# Interface chemistry of a minibinder against a DUF6894 protein

The target was a DUF6894 domain-containing protein from Alphaproteobacteria.

Target sequence: MPRYYFDAYDQSDLTRDEEGIHCDLRSEIQERAIDALPDMARDALPNGPNHDFRIQVRDESDRVVFRATLTLTSEWFEGGPAR

Starting binder sequence: EYHFFQKYPPEERRIASRKFEELVRKVEEMKRRGASKEELREYVRRFFEENSEFYSESIVIVLRIWITKRLIRNYQ

Predicted structure:
């Protein structure tokens, strides 16, 4: 059974997955990677107007097989409160 | 309180949250006793193996990230 490693980026801050998970299907990899992103965001936000989260999945040969990115952007327009 | 379990049904949320809190306390205790990072990682690995019925595989990914960043990375 192949094992896959889910490395997490909070901006440039990498947390490397040393344990991995067994996955048999492409859909399992995709769903698990994408599902982690909202929880990472919930833990780290709010934290500035722009923020990227990424899950990058590696196989046992250290090759990247899947990547998912969640991006926050925000901006003020005129008419908002001065402070 | 940990936000990770908000989607769980109430009883399952209470159990998963309590067990995770116990894990965090145990890891902090092991750090105070001078355990190595490898010992901490091994304890965490075993915890999720033994408690697999309380945590989906997706949430284990997130919890291991959190533990690594908050409890292990800058230790020692």
């Amino acid at each position: 059974m192949p094992r896959y490693y889910f490395d997490a980026y909070d901006q440039s801050d990498l947390t490397r997955d040393e344990e991995g998970i067994h996955c048999d299907l492409r859909s399992e990899i995709q769903e698990r990677a994408i599902d982690a992103l909202p929880d990472m965001a919930r833990d780290a936000l709010p934290n500035g107007p722009n923020h990227d989260f990424r899950i990058q999945v590696r196989d046992e040969s250290d090759r990247v097989v899947f990547r998912a990115t969640l991006t926050l952007t925000s901006e003020w327009f005129e008419g908002g409160p001065a402070r | 309180e940990y936000h990770f379990f908000q989607k769980y049904p109430p009883e399952e949320r209470r159990i998963a949250s309590r067990k995770f809190e116990e894990l965090v306390r145990k890891v902090e205790e092991m750090k105070r006793r001078g355990a190595s990072k490898e010992e901490l990682r091994e304890y965490v690995r075993r915890f999720f193996e033994e408690n697999s019925e309380f945590y989906s595989e997706s949430i284990v990914i997130v919890l291991r990230i959190w533990i690594t960043k908050r409890l292990i990375r800058n230790y020692q």

All structures and binding outcomes described here were computed, not measured.

## The binder's third helix and its surroundings

The first candidate, R45V/E57M/R64K, was expected to bind more weakly than its parent, meaning the best design so far. In the parent, binder Arg45 and Arg64 lay against target Glu19, Arg64 formed a salt bridge with target Asp17, and binder Glu57 rested on target Ile21 and Arg32. The candidate could not be placed reliably, so its own contacts were unknown.

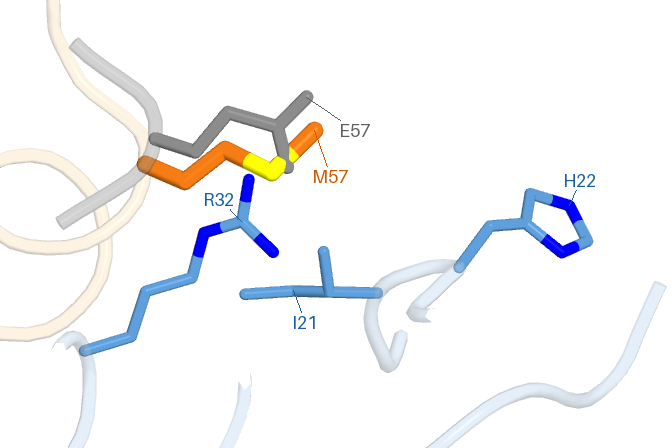
E57M beside target Ile21, His22 and Arg32, with the old side chain gray, the new one orange and target residues blue. Dashes in these pictures mark polar contacts in a single prediction; the text goes by what most predictions agree on, which may be fewer bonds.

Predicted binding after I65Q/R70Y was worse than the parent's. Binder Ile65 had touched target strand residues Ala8 and Thr15, while binder Arg70 had paired with target Asp43. Losing nonpolar packing or charge pairing may have contributed, but no dependable complex emerged.

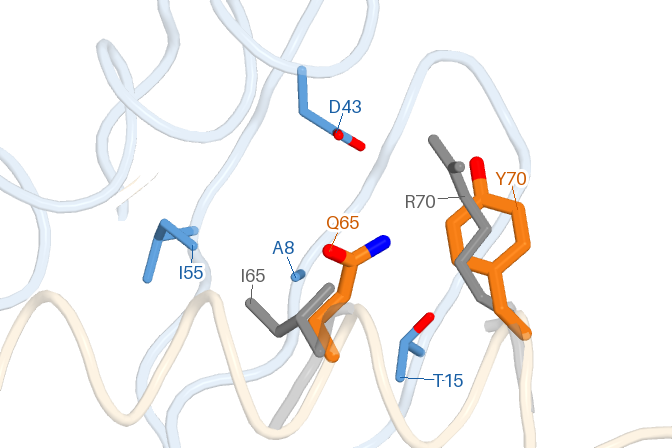
I65Q/R70Y with target Ala8, Thr15, Asp43 and Ile55.

With F4E/I61L/K69R present, the binder's hold was predicted to loosen. Binder Phe4 had grazed target Asp39, binder Ile61 had covered target Phe6 and Ile21, and binder Lys69 had paired with target Asp10. The new arrangement was uncertain, although a glutamate near Asp39 could plausibly be repelled.

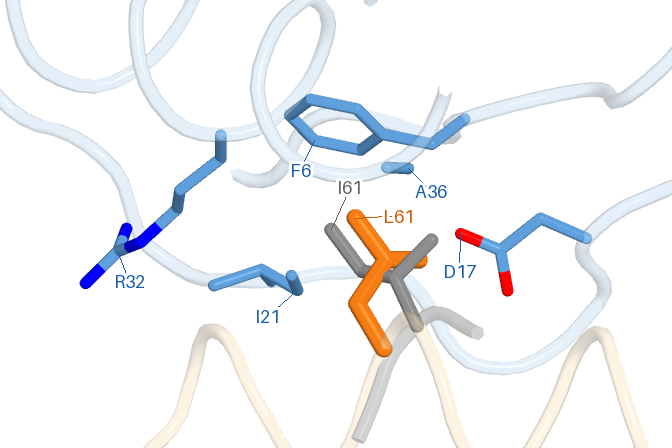
I61L among target Phe6, Asp17, Ile21, Arg32 and Ala36.

E57R/W66K/R73P was computed to be strongly unfavorable. Besides altering position 57, it removed binder Trp66, a hydrogen-bond donor to target Asp43, and binder Arg73, which had engaged target Asp13 and Thr15. Proline offers neither charge nor a donor, a possible cost that the unreliable model could not confirm.

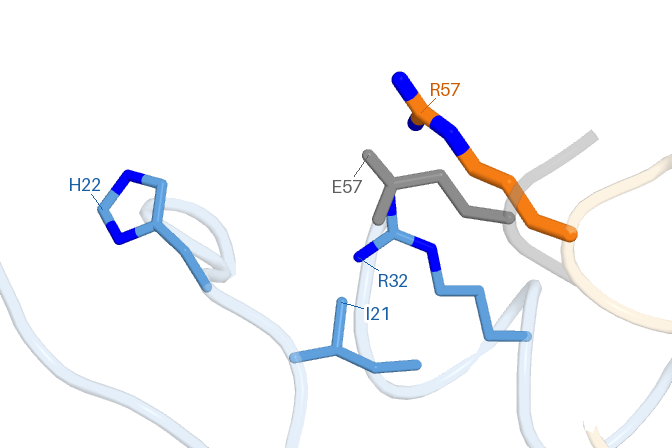
E57R beside target Ile21, His22 and Arg32.

Against the parent, S58Y/R64H/R73V ranked far lower for predicted binding. Binder Ser58 had hydrogen-bonded to Asp35 on the target's helix, where tyrosine may have been too bulky, and both replaced arginines had formed salt bridges. No trustworthy placement was available to examine these possibilities.

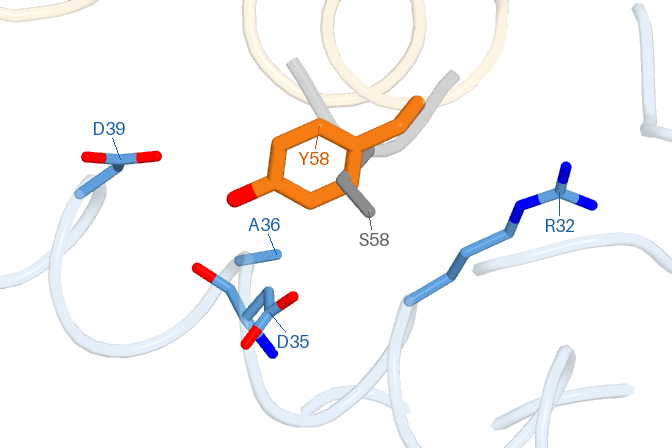
S58Y with target Arg32, Asp35, Ala36 and Asp39.

There was reason to expect that V62I/R73K made binding stronger. Binder Ile62, one carbon larger than valine, still sat on target Ala36 and Asp39. Binder Lys73 kept the salt bridge to target Asp13 and the hydrogen bond to Thr15, and added a bond to the target's Leu14 backbone.

Elsewhere, binder His3 gained a hydrogen bond to target Asp39, binder Phe4 settled against that aspartate, and binder Arg41 met target Glu18. Binder Ser58 and Ile65 lost their packing against target Asp35 and Thr15, respectively. Neither edit could be credited alone, and both passed into the new parent.

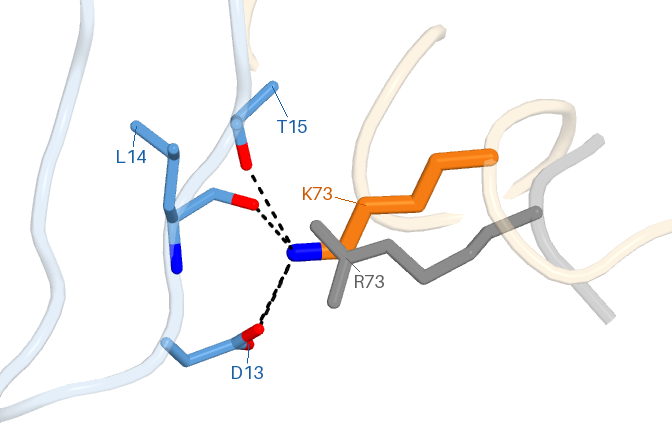
R73K beside target Asp13, Leu14 and Thr15.

## The target's acidic strands and adjoining loop

Modelled binding after R64Y/K69R was far worse than the parent's. Binder Arg64 had lain against target Glu19 and bonded to the Gly20 backbone, while binder Lys69 had paired with target Asp10. The candidate's position was unresolved, but removing a positive charge beside this acidic loop may have been costly.

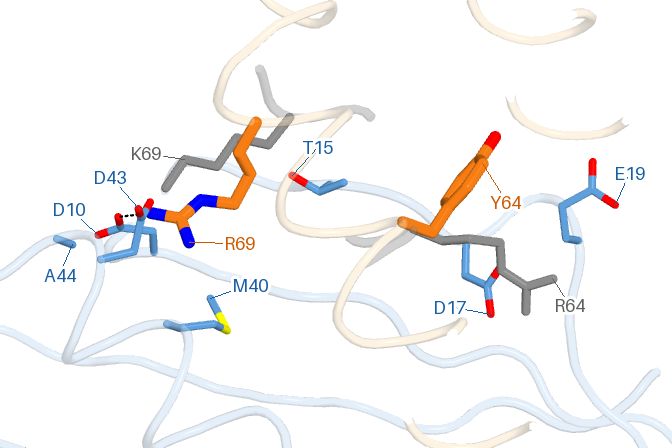
R64Y/K69R with target Asp10, Thr15, Asp17, Glu19, Met40, Asp43 and Ala44.

With F4W/K73R in place, the binder's grip was expected to loosen greatly. Binder Trp4 stayed on target Asp39 and added a hydrogen bond to Asp43, while binder Arg73 reproduced the lysine's contacts. Binder His3 traded its hydrogen bonds to target Asp39 for bonding to Asp43, binder Lys7 gained salt bridges to target Asp35 and Asp39, and binder Arg41 left target Glu18. These mixed changes did not readily explain so large a decline.

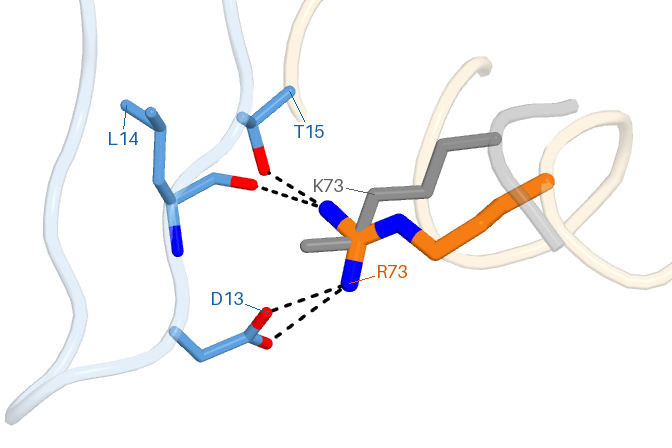
K73R beside target Asp13, Leu14 and Thr15.

R45A/E57R/I65L was predicted to be unfavorable. Binder Ala45 scarcely reached target Glu19, whereas binder Leu65 preserved the contact with target Ala8. Binder Arg57 exchanged packing on target Ile21 for a hydrogen bond to the His22 backbone and lay close to target Arg32, suggesting a penalty from like charges.

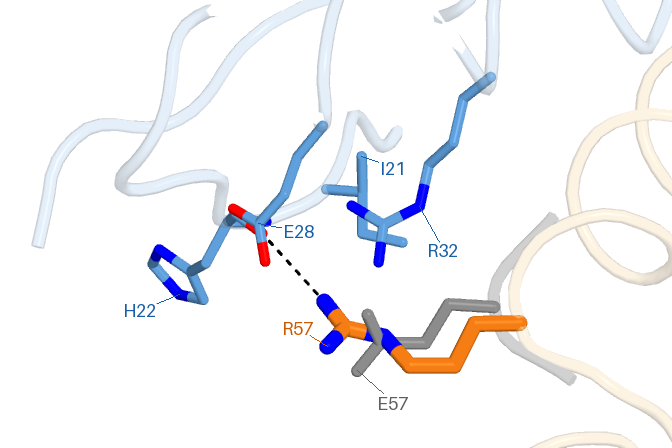
E57R among target Ile21, His22, Glu28 and Arg32.

Compared with the parent, F4Y/R45N/E57W ranked far lower for computed binding. The replaced side chains had rested on the target's helix at Arg32 and Asp39 and on its loop at Glu19 and Ile21. Without a credible bound structure, the cause remained open.

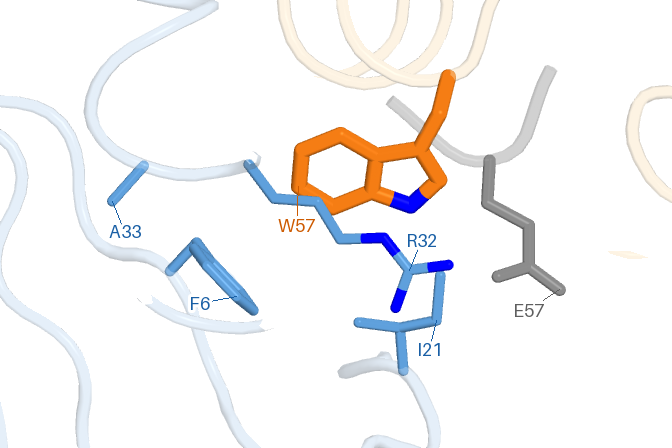
E57W with target Phe6, Ile21, Arg32 and Ala33.

E57A/I65V was expected to weaken binding greatly. Binder Ala57 still touched target Ile21 and Arg32, while binder Val65 met target Thr15 instead of Ala8. Binder Ser58 gained a hydrogen bond to target Asp35, but binder Arg64 and Lys73 lost theirs to target Gly20 and Thr15, and binder Arg41 left target Glu18. The smaller side chains may have changed how the helix was seated.

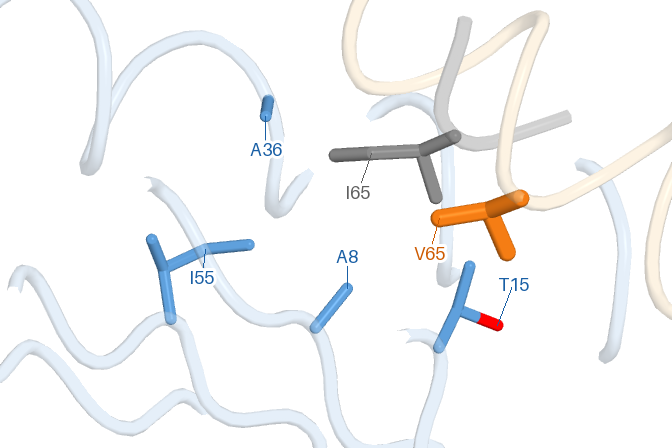
I65V among target Ala8, Thr15, Ala36 and Ile55.

## The polar margins of the interface

After H3Y/R70F, predicted binding was far poorer than the parent's. Binder Tyr3 kept histidine's packing and its bond to the target's Asp39 backbone, but bonded to the side chain of Asp43 instead of Asp39. Binder Phe70 merely lay against Asp43, where arginine had formed a salt bridge. Binder Trp66 also lost its bond to Asp43, and binder Arg41 left target Glu18. A nonpolar ring probably suited that carboxylate poorly.

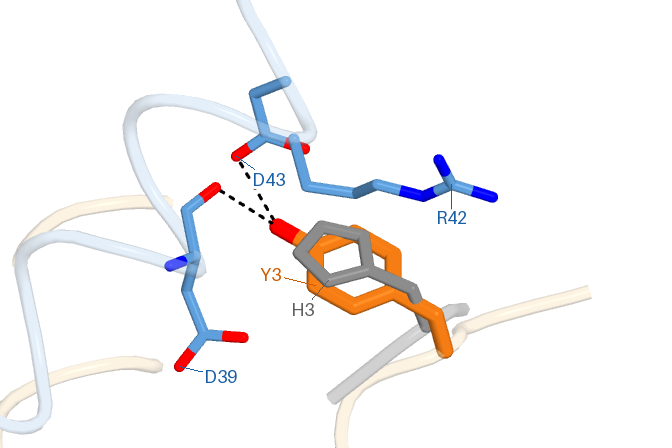
H3Y beside target Asp39, Arg42 and Asp43.

With R45L/K73W, the modelled hold on the target loosened sharply. Hydrophobic residues replaced binder Arg45, beside target Glu19, and binder Lys73, which had engaged target Asp13, Leu14 and Thr15. No reliable placement resulted, although lost charge complementarity was a plausible cause.

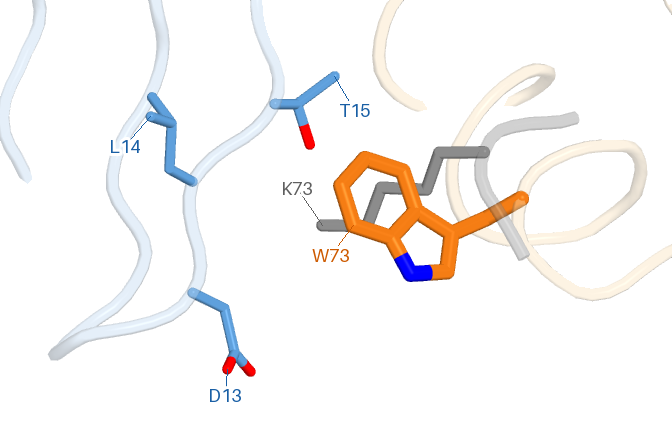
K73W with target Asp13, Leu14 and Thr15.

E57N/R64N was computed to be unfavorable. Binder Asn57 maintained the packing on target Ile21 and Arg32. Binder Asn64, however, made no lasting contact where arginine had reached target Glu19 and Gly20, suggesting that a short, neutral side chain served this loop poorly.

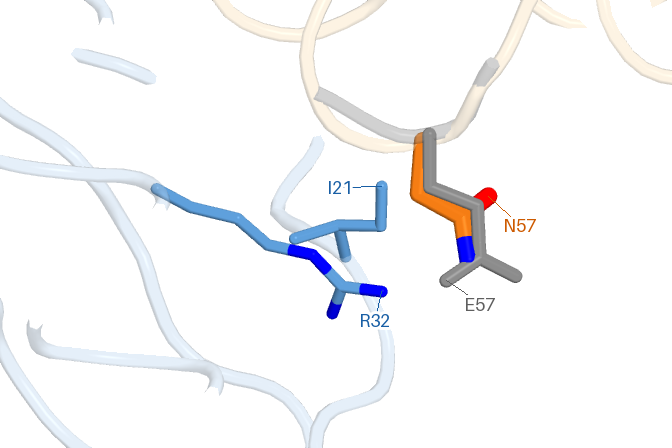
E57N beside target Ile21 and Arg32.

Benchmarked against the parent, F4M/R64H ranked lower for predicted binding. Binder Met4 only brushed target Asp39, on which phenylalanine had rested. Binder His64 stayed against target Glu19 but lost the bond to the Gly20 backbone, again consistent with a need for arginine's reach.

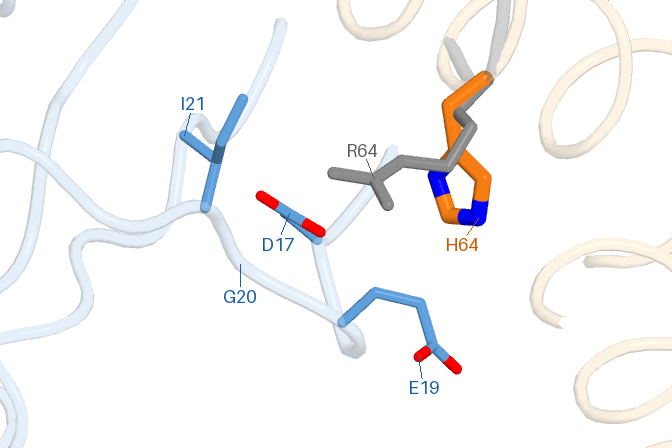
R64H with target Asp17, Glu19, Gly20 and Ile21.

## Between the target's helix and strands

There was reason to expect that W66N/K69D made binding much weaker. Binder Trp66 had bonded to target Asp43, and binder Lys69 had paired with target Asp10. The candidate's orientation was uncertain, but reversing the charge at position 69 would probably turn attraction into repulsion.

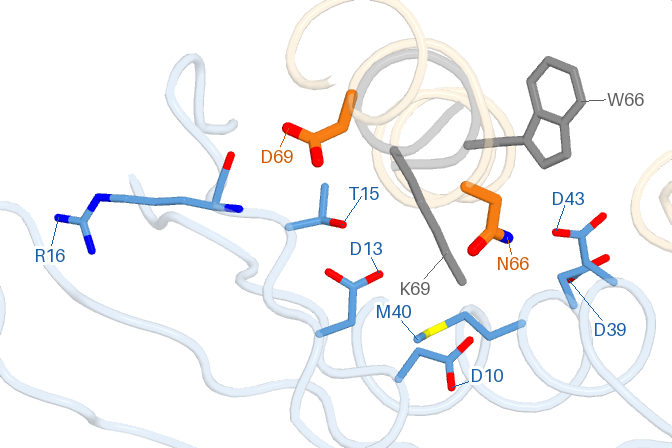
W66N/K69D laid onto the parent's pose, with target Asp10, Asp13, Thr15, Arg16, Asp39, Met40 and Asp43.

Predicted binding after I59M/I65T/R70H was far better than the parent's. Binder position 59 made no lasting target contact before or after. Binder Thr65 lay against target Thr15 instead of Ala8, and binder His70 replaced the salt bridge to target Asp43 with a hydrogen bond. The binder also gained a salt bridge from Lys7 to target Asp39, a hydrogen bond from Ser58 to target Asp35 and packing of Val60 on target Ile21, while its His3 lost packing on Asp43.

Such scattered gains suggested a better-seated helix, although no edit was isolated. Contact with Thr15 was unlikely to suffice, since binder Val65 had made the same switch in a much poorer candidate. All three edits were carried forward.

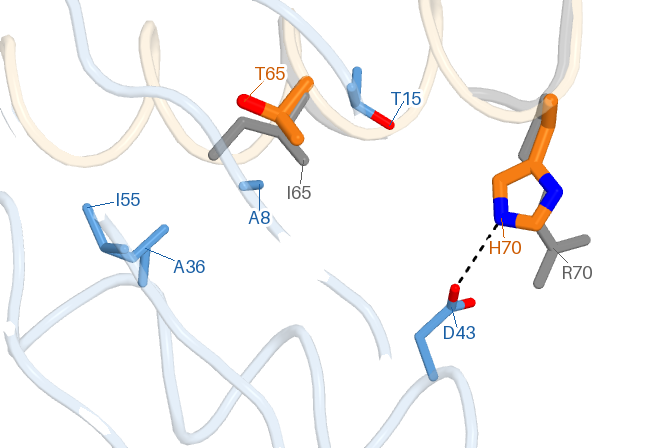
I65T/R70H among target Ala8, Thr15, Ala36, Asp43 and Ile55.

With H3Y/A35K/E57P added to this parent, the hold was predicted to loosen greatly. Binder Tyr3 kept target Arg42 and the Asp39 backbone bond but lost its other Asp39 contacts. Binder Pro57 retained target Arg32 but not Ile21, and binder position 35 still had no steady partner. Salt bridges from binder Lys7 and Arg45 to target Asp39 and Glu19 disappeared, as did packing of binder Lys69 on target Thr15. Tyrosine's bulk or proline's rigidity may have been responsible.

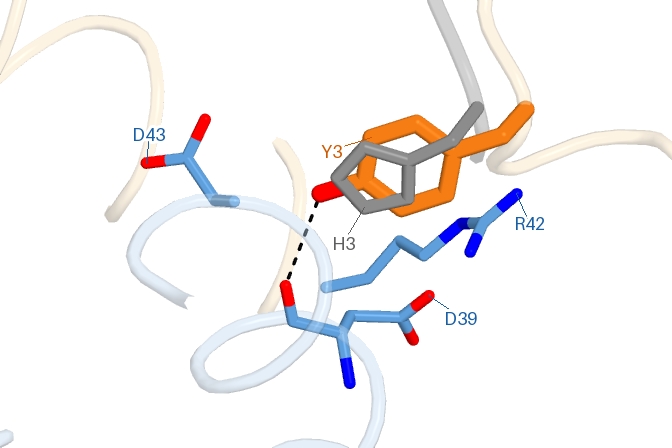
H3Y with target Asp39, Arg42 and Asp43.

## The interface as a whole

The best design carried I59M/V62I/I65T/R70H/R73K and was predicted to bind far better than the starting binder.

Final binder sequence: EYHFFQKYPPEERRIASRKFEELVRKVEEMKRRGASKEELREYVRRFFEENSEFYSESMVIILRTWITKHLIKNYQ

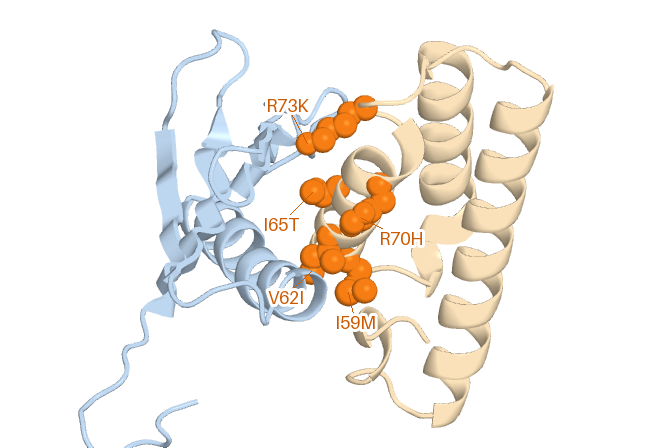
The final complex, with the target pale blue, the binder pale orange and side chains that differ from the start as orange spheres.

The predictions favored a binder helix with a nonpolar center. Binder Val60, Ile61 and Ile62 together covered target Phe6, Ile21 and Ala36, with binder Glu57 against target Arg32 and the compact Thr65 and Thr68 against target Thr15. Around them, the target's acids called for positive side chains: binder Lys7, Arg45, Arg64, Lys69 and Lys73 paired with target Asp39, Glu19, Asp17, Asp10 and Asp13, respectively. Along the target's helix, the preferred design used hydrogen-bond donors, namely binder Ser58 for Asp35, His3 for Asp39 (with Phe4 packed alongside), and Trp66 and His70 for Asp43.

The predictions disfavored candidates that brought like charges together, put hydrophobic residues in place of these positive ones, or replaced binder His3, Phe4, Glu57, Arg64 or Trp66. Even exchanges of lysine and arginine could not be assumed harmless. Because every candidate combined edits, these preferences for individual positions remained inferences.